Engineer: The target is a PAS fold-4 domain-containing protein from Arsenophonus.

Target sequence: MNDISINIIDSIIMMIENLDEPCGIKSINSEHIYMNNSARLFTNTPKNFSIEGKMDEAFPTTWSELFHELKEHDELTKIESSTMRVIEIDYWNGSSTLIPYISEKIPLLNKDKECIGVLWNAKKYSI

Starting minibinder: MEKLHLEIRLPVRKENRPEGVTPDEVGREIRRIGRKVIPLVIEEIKRERPGVDEEDLRRLAEDFEEELDRRVEELVRRLKEEDEQ

This is the structural model for those sequences.
């Protein structure tokens, strides 16, 4: 990853690190670069688990069982340079009720419109 | 027209499901929730892409309601199989 790509990624980290919304960044190779605290909570990622350089299948959570689908979505986001949205409904975080989330994957583009990574978020819907 | 990428994921598992909630009850509630959420997502897409054809949005919404029904059927079947183990 060149210096320009590093500067873009670092700027995004500074924007998302304190958000209450789950947010994270994956490299062009679908390896995790960063997850904010809300993202760690959303995915049930243990505090002592180092995510940097890991692909989804390495996570010690049930989330890792989705790794084929997650990688396919990463690839679609990168290849088409377009936002990917998923409606996700589950008993998140031990809830006794079903909760809908919308997750997004957004291509991070350099000045030449080349994809340098994937930004993802998840947003809870109140219905 | 740019492709619209929306999918549905229902990752409910036996261990996540509260005690006493049957697979059929899970399915009915997910259908109820999904039918409420799909129009909200369509409206967000419309706001992001103000030139998008209304007929295309209507077809997208219909396609996702059908997809929701299919995914709910698959989920309910899987949960019943898990309960029988």
């Amino acid at each position: 990853m060149n210096d320009i790509s590093i500067n873009i990624i670092d700027s995004i980290i500074m924007m998302i690190e304190n958000l209450d919304e789950p947010c994270g960044i994956k490299s062009i190779n679908s390896e995790h670069i960063y997850m904010n605290n809300s993202a760690r909570l959303f995915t049930n990622t243990p505090k002592n688990f180092s995510i940097e350089g890991k692909m989804d299948e390495a996570f010690p959570t049930t989330w890792s069982e989705l790794f084929h689908e997650l990688k396919e979505h990463d690839e679609l986001t990168k290849i088409e340079s377009s936002t990917m949205r998923v409606i996700e409904i589950d008993y998140w975080n031990g809830s006794s009720t079903l909760i809908p989330y919308i997750s997004e994957k957004i291509p991070l583009l350099n000045k030449d419109k080349e994809c340098i990574g994937v930004l993802w978020n998840a947003k809870k819907y109140s219905i | 027209m740019e492709k619209l990428h929306l999918e549905i994921r229902l990752p409910v598992r036996k261990e996540n499901r509260p005690e006493g909630v049957t697979p059929d009850e899970v399915g009915r509630e997910i259908r109820r929730i999904g039918r409420k959420v799909i129009p909200l997502v369509i409206e967000e897409i419309k706001r992001e892409r103000p030139g998008v054809d209304e007929e295309d949005l209507r077809r997208l919404a219909e396609d996702f309601e059908e997809e929701l029904d299919r995914r709910v059927e698959e989920l309910v079947r899987r949960l019943k199989e898990e309960d029988e183990q």

Analyst: All the structures and binding outcomes here are computed predictions rather than measurements.

Engineer: Take E7D/R9H/I30L. On the binder's strand, E7 hydrogen-bonds to target H73, and R9 forms salt bridges with target E69 and E88. In the binder's first helix, I30 touches target I89 and L98. Does this variant bind better than the start?

Analyst: No, they're predicted to be on par, so the start remains the running best. D7 still reaches H73, H9 hydrogen-bonds to both glutamates, and L30 keeps isoleucine's partners. These similar contacts probably compensate for the lost salt bridges.

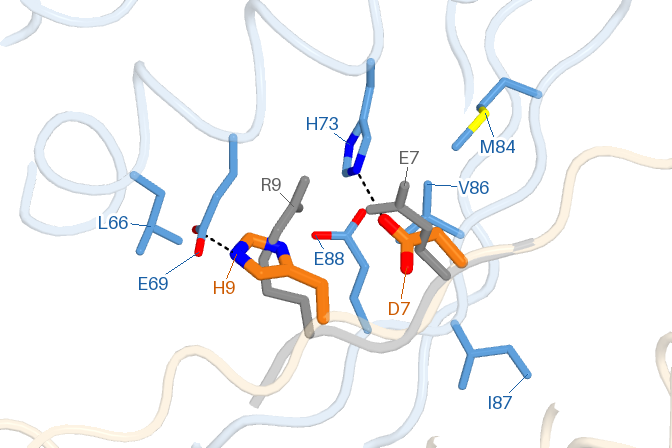
R9H and E7D near target E69, H73 and E88, with old side chains gray, new ones orange and target residues blue. Each close-up shows one of several predicted models, with close polar atoms joined by dashes; some don't hold up in repeat predictions, and the text doesn't count them.

Engineer: In R13V/V26W, binder loop residue R13 has a salt bridge to target E65, while helix residue V26 only grazes target Y91 and L98. How would you characterise the effect?

Analyst: Unfavourable: predicted binding suffers badly. V13 touches E65 without pairing with its charge. W26 hydrogen-bonds to Y91, but the binder's strand loses contacts with target V86 and I87. The lost charge or the added bulk could be responsible.

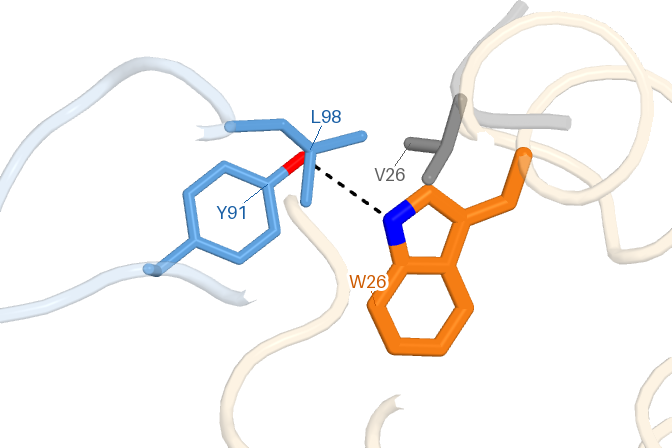
V26W beside target Y91 and L98.

Engineer: What does H5F/L40H do? Just before the binder's strand, H5 hydrogen-bonds to target E80 and touches M84. Binder helix residue L40 rests against target Y125.

Analyst: Nothing notable; predicted binding holds steady. F5 lies against target E80, S82 and M84, and H40 still meets Y125. Aromatic packing may substitute for histidine's hydrogen bond.

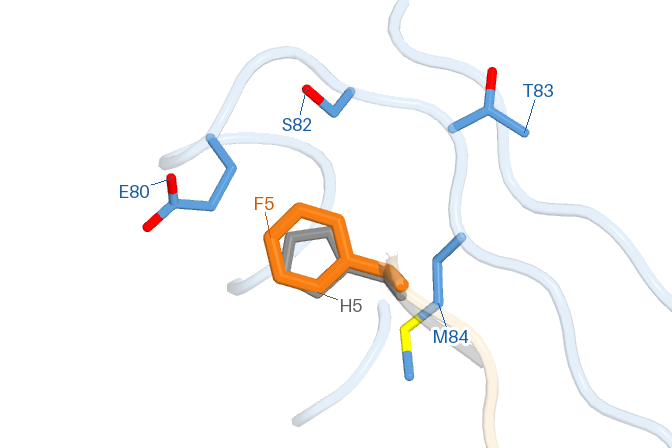
H5F near target E80, S82 and M84.

Engineer: Binder loop residue K3 hardly reaches target E80, and binder strand residue I8 skims target V86 and I87. Does K3R/I8F weaken the interaction?

Analyst: No, the modelled interaction is essentially unaffected. R3 stays peripheral, and F8 settles against I87, apparently adding too little to matter.

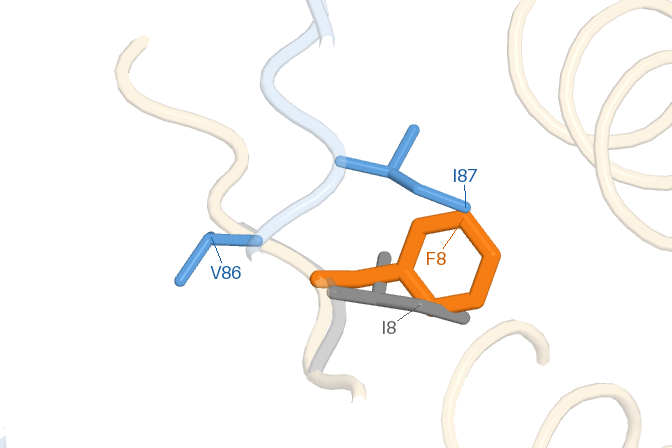
I8F beside target V86 and I87.

Engineer: H5D/L6I changes the binder's H5, which bonds to target E80 and the R85 backbone, and its L6, which touches target R85 and I87. Is affinity intact?

Analyst: No, predicted affinity drops. D5 has no lasting target contact, and I6 keeps only I87. Repulsion between aspartate and E80 may loosen this end of the strand, though L6I could contribute.

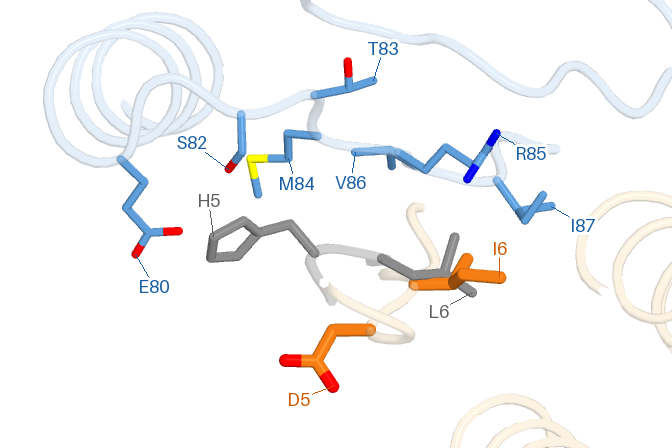
H5D and L6I along target E80, M84, R85 and I87.

Engineer: The binder's I30 and I33 both touch target I89 and L98, and I33 also reaches P100 and I127. Which way does binding move with I30F/I33W?

Analyst: Downward: predicted binding deteriorates sharply. The rings keep the same partners, but the binder loses contacts with target I87, Y91 and W92. Their bulk probably disturbs the fit of the neighbouring strand and loop.

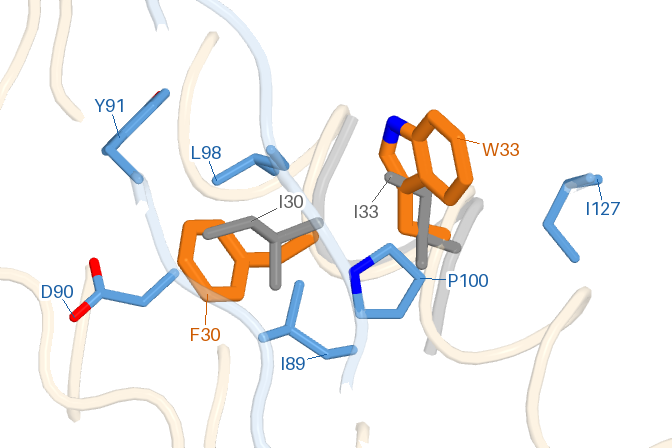
I30F and I33W against target I89, L98, P100 and I127.

Engineer: In R9K/K36Q, the binder's R9 bridges target E69 and E88, and its helix residue K36 touches target I127. Does this beat the running best?

Analyst: No, it's predicted to be a poorer binder. Q36 retains I127, but K9 pairs with E69 and loses E88, and the binder's R13 loses its bridge to target E65. Lysine's compact amine may span the glutamates less well than arginine's broad head.

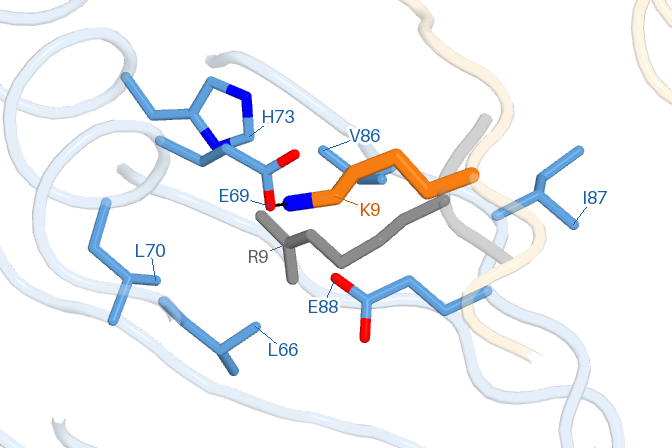
R9K near target E69, V86 and E88.

Engineer: R9H/L40P/E48A replaces that same arginine, the leucine against target Y125, and binder helix residue E48, which pairs with target R85 but sits near E104. What is the effect?

Analyst: Neutral: predicted binding is unaltered. H9 touches E69 and hydrogen-bonds to E88, and P40 still meets Y125, although proline usually strains helices. A48 sheds both a salt bridge and a nearby like charge, which may cancel out.

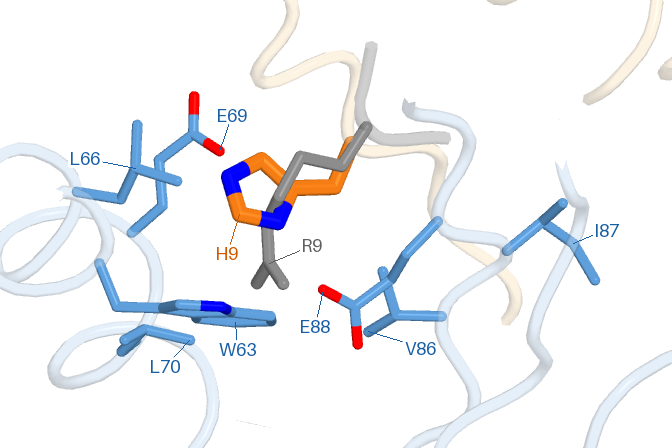
R9H among target L66, E69 and E88.

Engineer: Binder loop residue R17 leans on target Y91, and binder I30 on target I89 and L98. What does R17L/I30A do?

Analyst: It weakens predicted binding. L17 still touches Y91, while A30 scarcely reaches its partners. Losing arginine's charge or isoleucine's packing might explain it, but this variant cannot separate them.

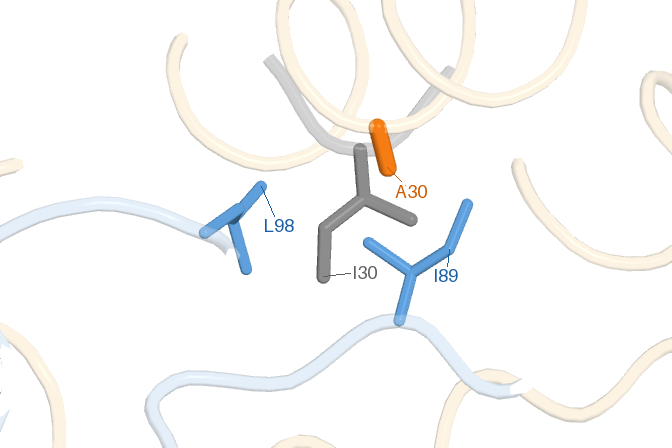
I30A opposite target I89 and L98.

Engineer: R17E/V26I also replaces the arginine against target Y91, plus the valine grazing Y91 and L98. Does it weaken the interaction?

Analyst: Yes, the modelled interaction weakens. E17 keeps Y91 and I26 remains marginal, so the contacts explain little. Both variants lacking R17 fare worse, hinting that it matters, though neither isolates it.

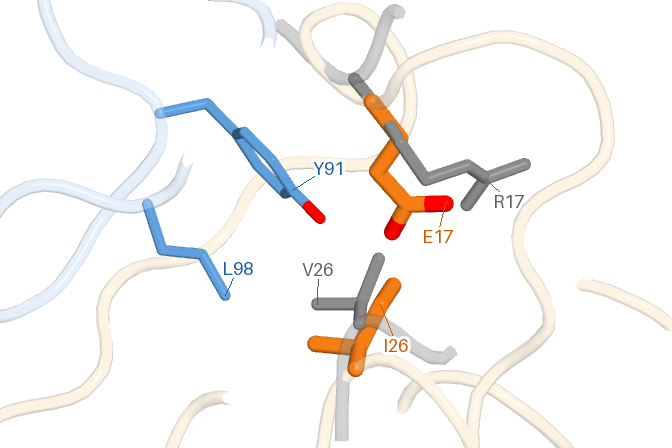
V26I and R17E near target Y91 and L98.

Engineer: Consider H5L/V12W. The binder's H5 contacts target E80 and M84, and its loop residue V12 touches target D90 and Y91. Does affinity stay the same?

Analyst: No, predicted affinity increases, and this becomes the running best. L5 keeps E80 and M84. W12 reaches different target residues, nestling against W63, L66 and W92 and hydrogen-bonding to E65. Burying a large ring there plausibly drives the gain, though L5 may help.

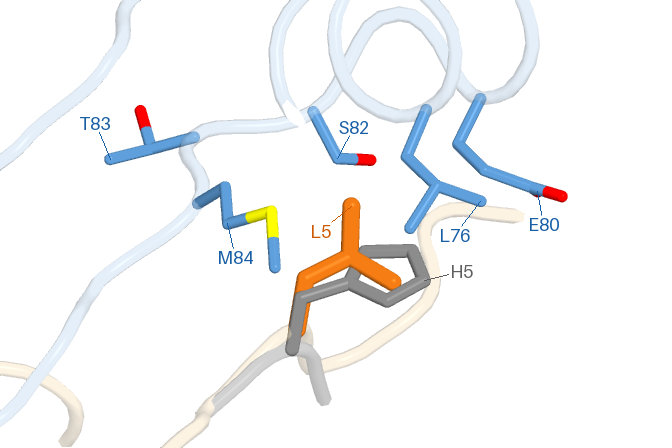
H5L beside target E80 and M84.

Engineer: On that design, binder loop residue P11 touches target D90, and helix residue I38 just brushes target I87. Which direction does P11R/I38F take binding?

Analyst: Downward: predicted binding deteriorates. R11 hydrogen-bonds to target T62 and touches L66, while the binder's W12 loses target W63, E65 and L66. F38 stays marginal. Arginine may compete for tryptophan's space, or proline may be needed to shape the loop.

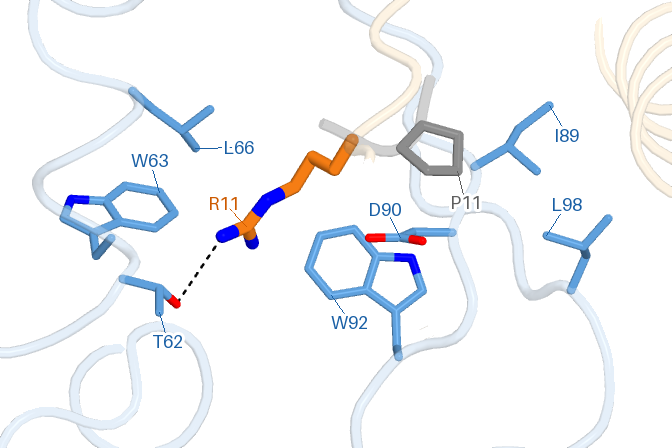
P11R near target T62, L66 and D90.

Engineer: In L5M/E7K/L40M, the binder's L5 touches target E80 and M84, its E7 touches M84 and V86, and its L40 touches Y125. Is this a better binder?

Analyst: No, it's predicted to be far poorer. The methionines keep their partners, and K7 gains a salt bridge to target E72. However, binder L6 loses target I87, and W12 loses target W63. The charge reversal may shift the interface, but the contacts don't settle the cause.

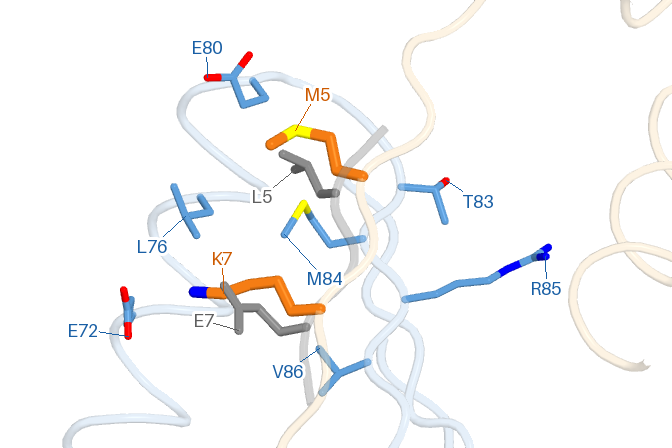
E7K and L5M near target E72, E80, M84 and V86.

Engineer: How about L5F/I30A/I38A? Binder L5 meets target E80 and M84, I30 meets target I89 and L98, and I38 only brushes target I87.

Analyst: Favourable: predicted binding improves, and all three replacements join the running best. F5 adds target S82, the alanines make little contact, and binder I8 now lies against target I87 and I89. Smaller helix residues may let the strand settle. Yet F5 and A30 each appeared earlier without a gain, so context seems to matter and no single replacement earns the credit.

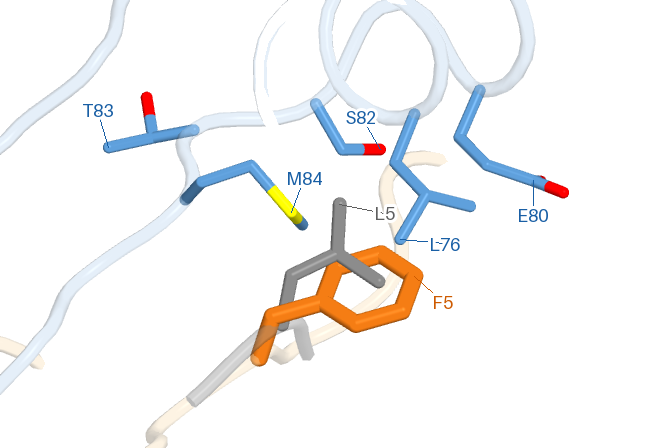
L5F beside target E80, S82 and M84.

Engineer: Binder K3 now pairs with target E80, loop residue L10 touches target I89, and helix residue E44 hydrogen-bonds to target Y125. What does K3R/L10I/E44R do?

Analyst: It greatly weakens predicted binding. R3 keeps its salt bridge, but I10 largely loses I89, and R44 gives up the hydrogen bond and sits near target K123. Charge repulsion and looser loop packing probably combine.

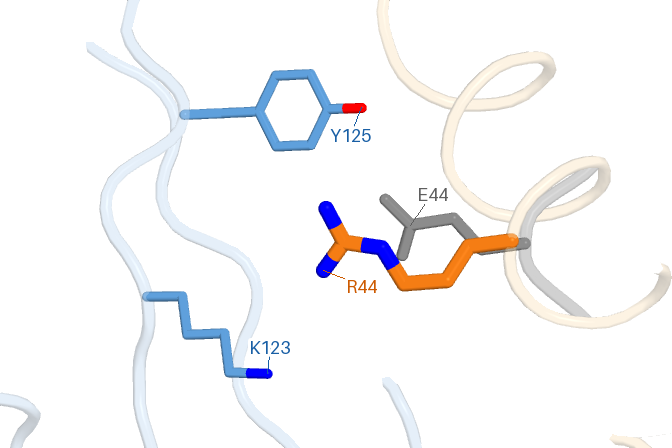
E44R near target K123 and Y125.

Engineer: Binder E7 hydrogen-bonds to target H73, R9 bridges target E69 and E88, and L10 touches target I89. Does E7Y/R9L/L10W weaken the interaction?

Analyst: Yes, it weakens the modelled interaction. Y7 and L9 lie against target H73 and V86, and W10 keeps I89. The backbone pairing survives, but those polar side-chain bonds vanish, and binder W12 loses target W63. Hydrophobic contact seems a poor substitute beside these glutamates.

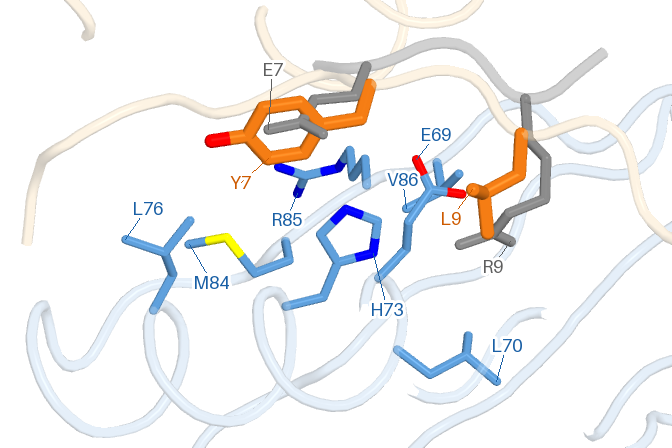
R9L and E7Y near target E69, H73, L76 and V86.

Engineer: Near the binder's N-terminus, E2 hydrogen-bonds to the target's T83 backbone. In its helix, E29 touches target L98, and A30 hardly reaches I89 or L98. Does E2K/E29D/A30M leave affinity intact?

Analyst: No, predicted affinity drops. K2 bonds to the target's S81 backbone instead, D29 mostly loses L98, and M30 regains I89 and L98. Refilling position 30 may disturb the loop, since binder W12 loses its bond to target T62, but the other replacements could matter too.

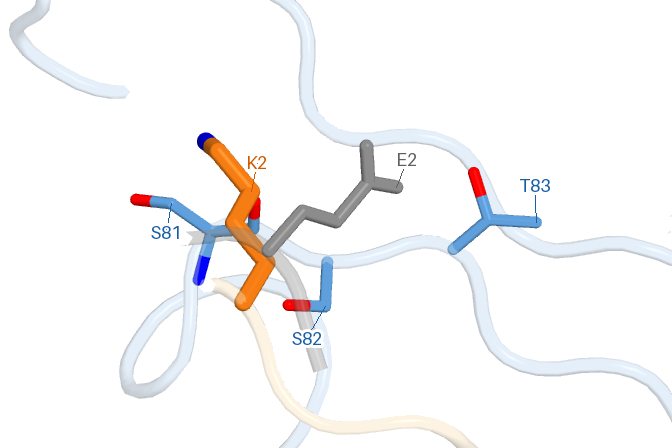
E2K beside target S81, S82 and T83.

Engineer: In E7D/R9K/W12V, binder E7 bonds to target H73, R9 bridges target E69 and E88, and W12 sits among target T62, W63, E65, L66 and W92. Which way does binding go?

Analyst: Downward: predicted binding deteriorates sharply. D7 loses H73, K9 pairs with target E72 instead, and V12 touches only target Y91. Vacating tryptophan's site probably compounds the loss of polar bonds.

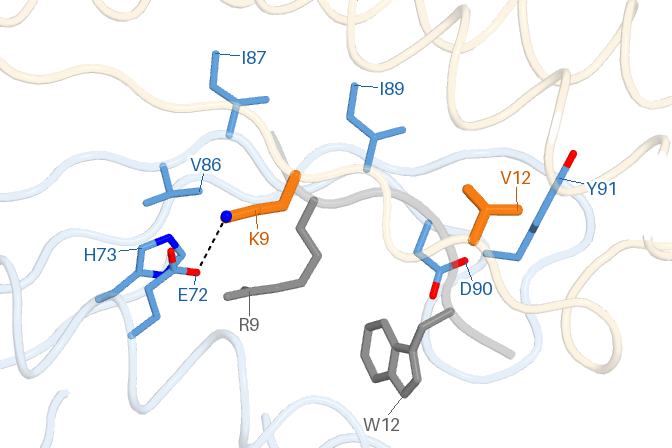
R9K and W12V near target E72, H73, V86 and Y91.

Engineer: Which design is best overall, and what does this target want?

Analyst: The best carries H5F/V12W/I30A/I38A and is predicted to bind far better than the start.

Final sequence: MEKLFLEIRLPWRKENRPEGVTPDEVGREARRIGRKVAPLVIEEIKRERPGVDEEDLRRLAEDFEEELDRRVEELVRRLKEEDEQ

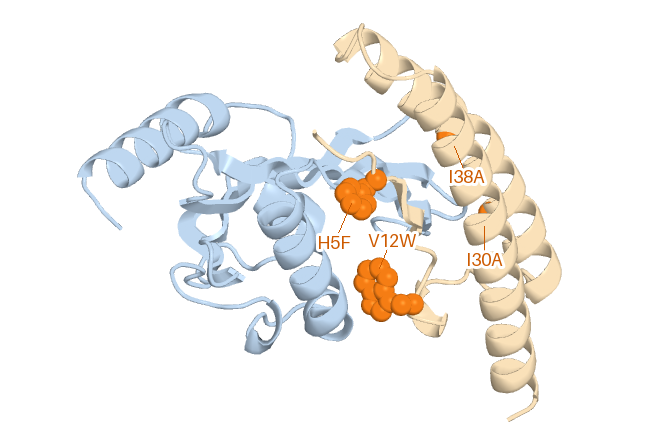
The final complex, with the target pale blue, the binder pale orange and side chains differing from the start as orange spheres.

Analyst: The predictions favor backbone pairing of binder positions 5, 7 and 9 with target R85, I87 and I89. Position 5 suits phenylalanine or leucine against target M84. Position 9 suits arginine, or histidine, able to engage both target E69 and E88. In the loop, they favor P11 followed by W12, whose ring meets target W63, L66 and W92, with R13 near target E65 and R17 against Y91.

Along the binder's helix, they favor moderate hydrophobic residues at 33, 37 and 41 over the target's I87, P100 and I102, with E44 bonding to target Y125. Alanine fits at 30 and 38 in the final design, and position 40 is tolerant.

The predictions disfavor aspartate at 5, lysine at 7, lysine or leucine at 9, arginine at 11 or 44, and large rings at 26, 30 or 33. Every variant combines replacements, so these individual preferences remain inferences.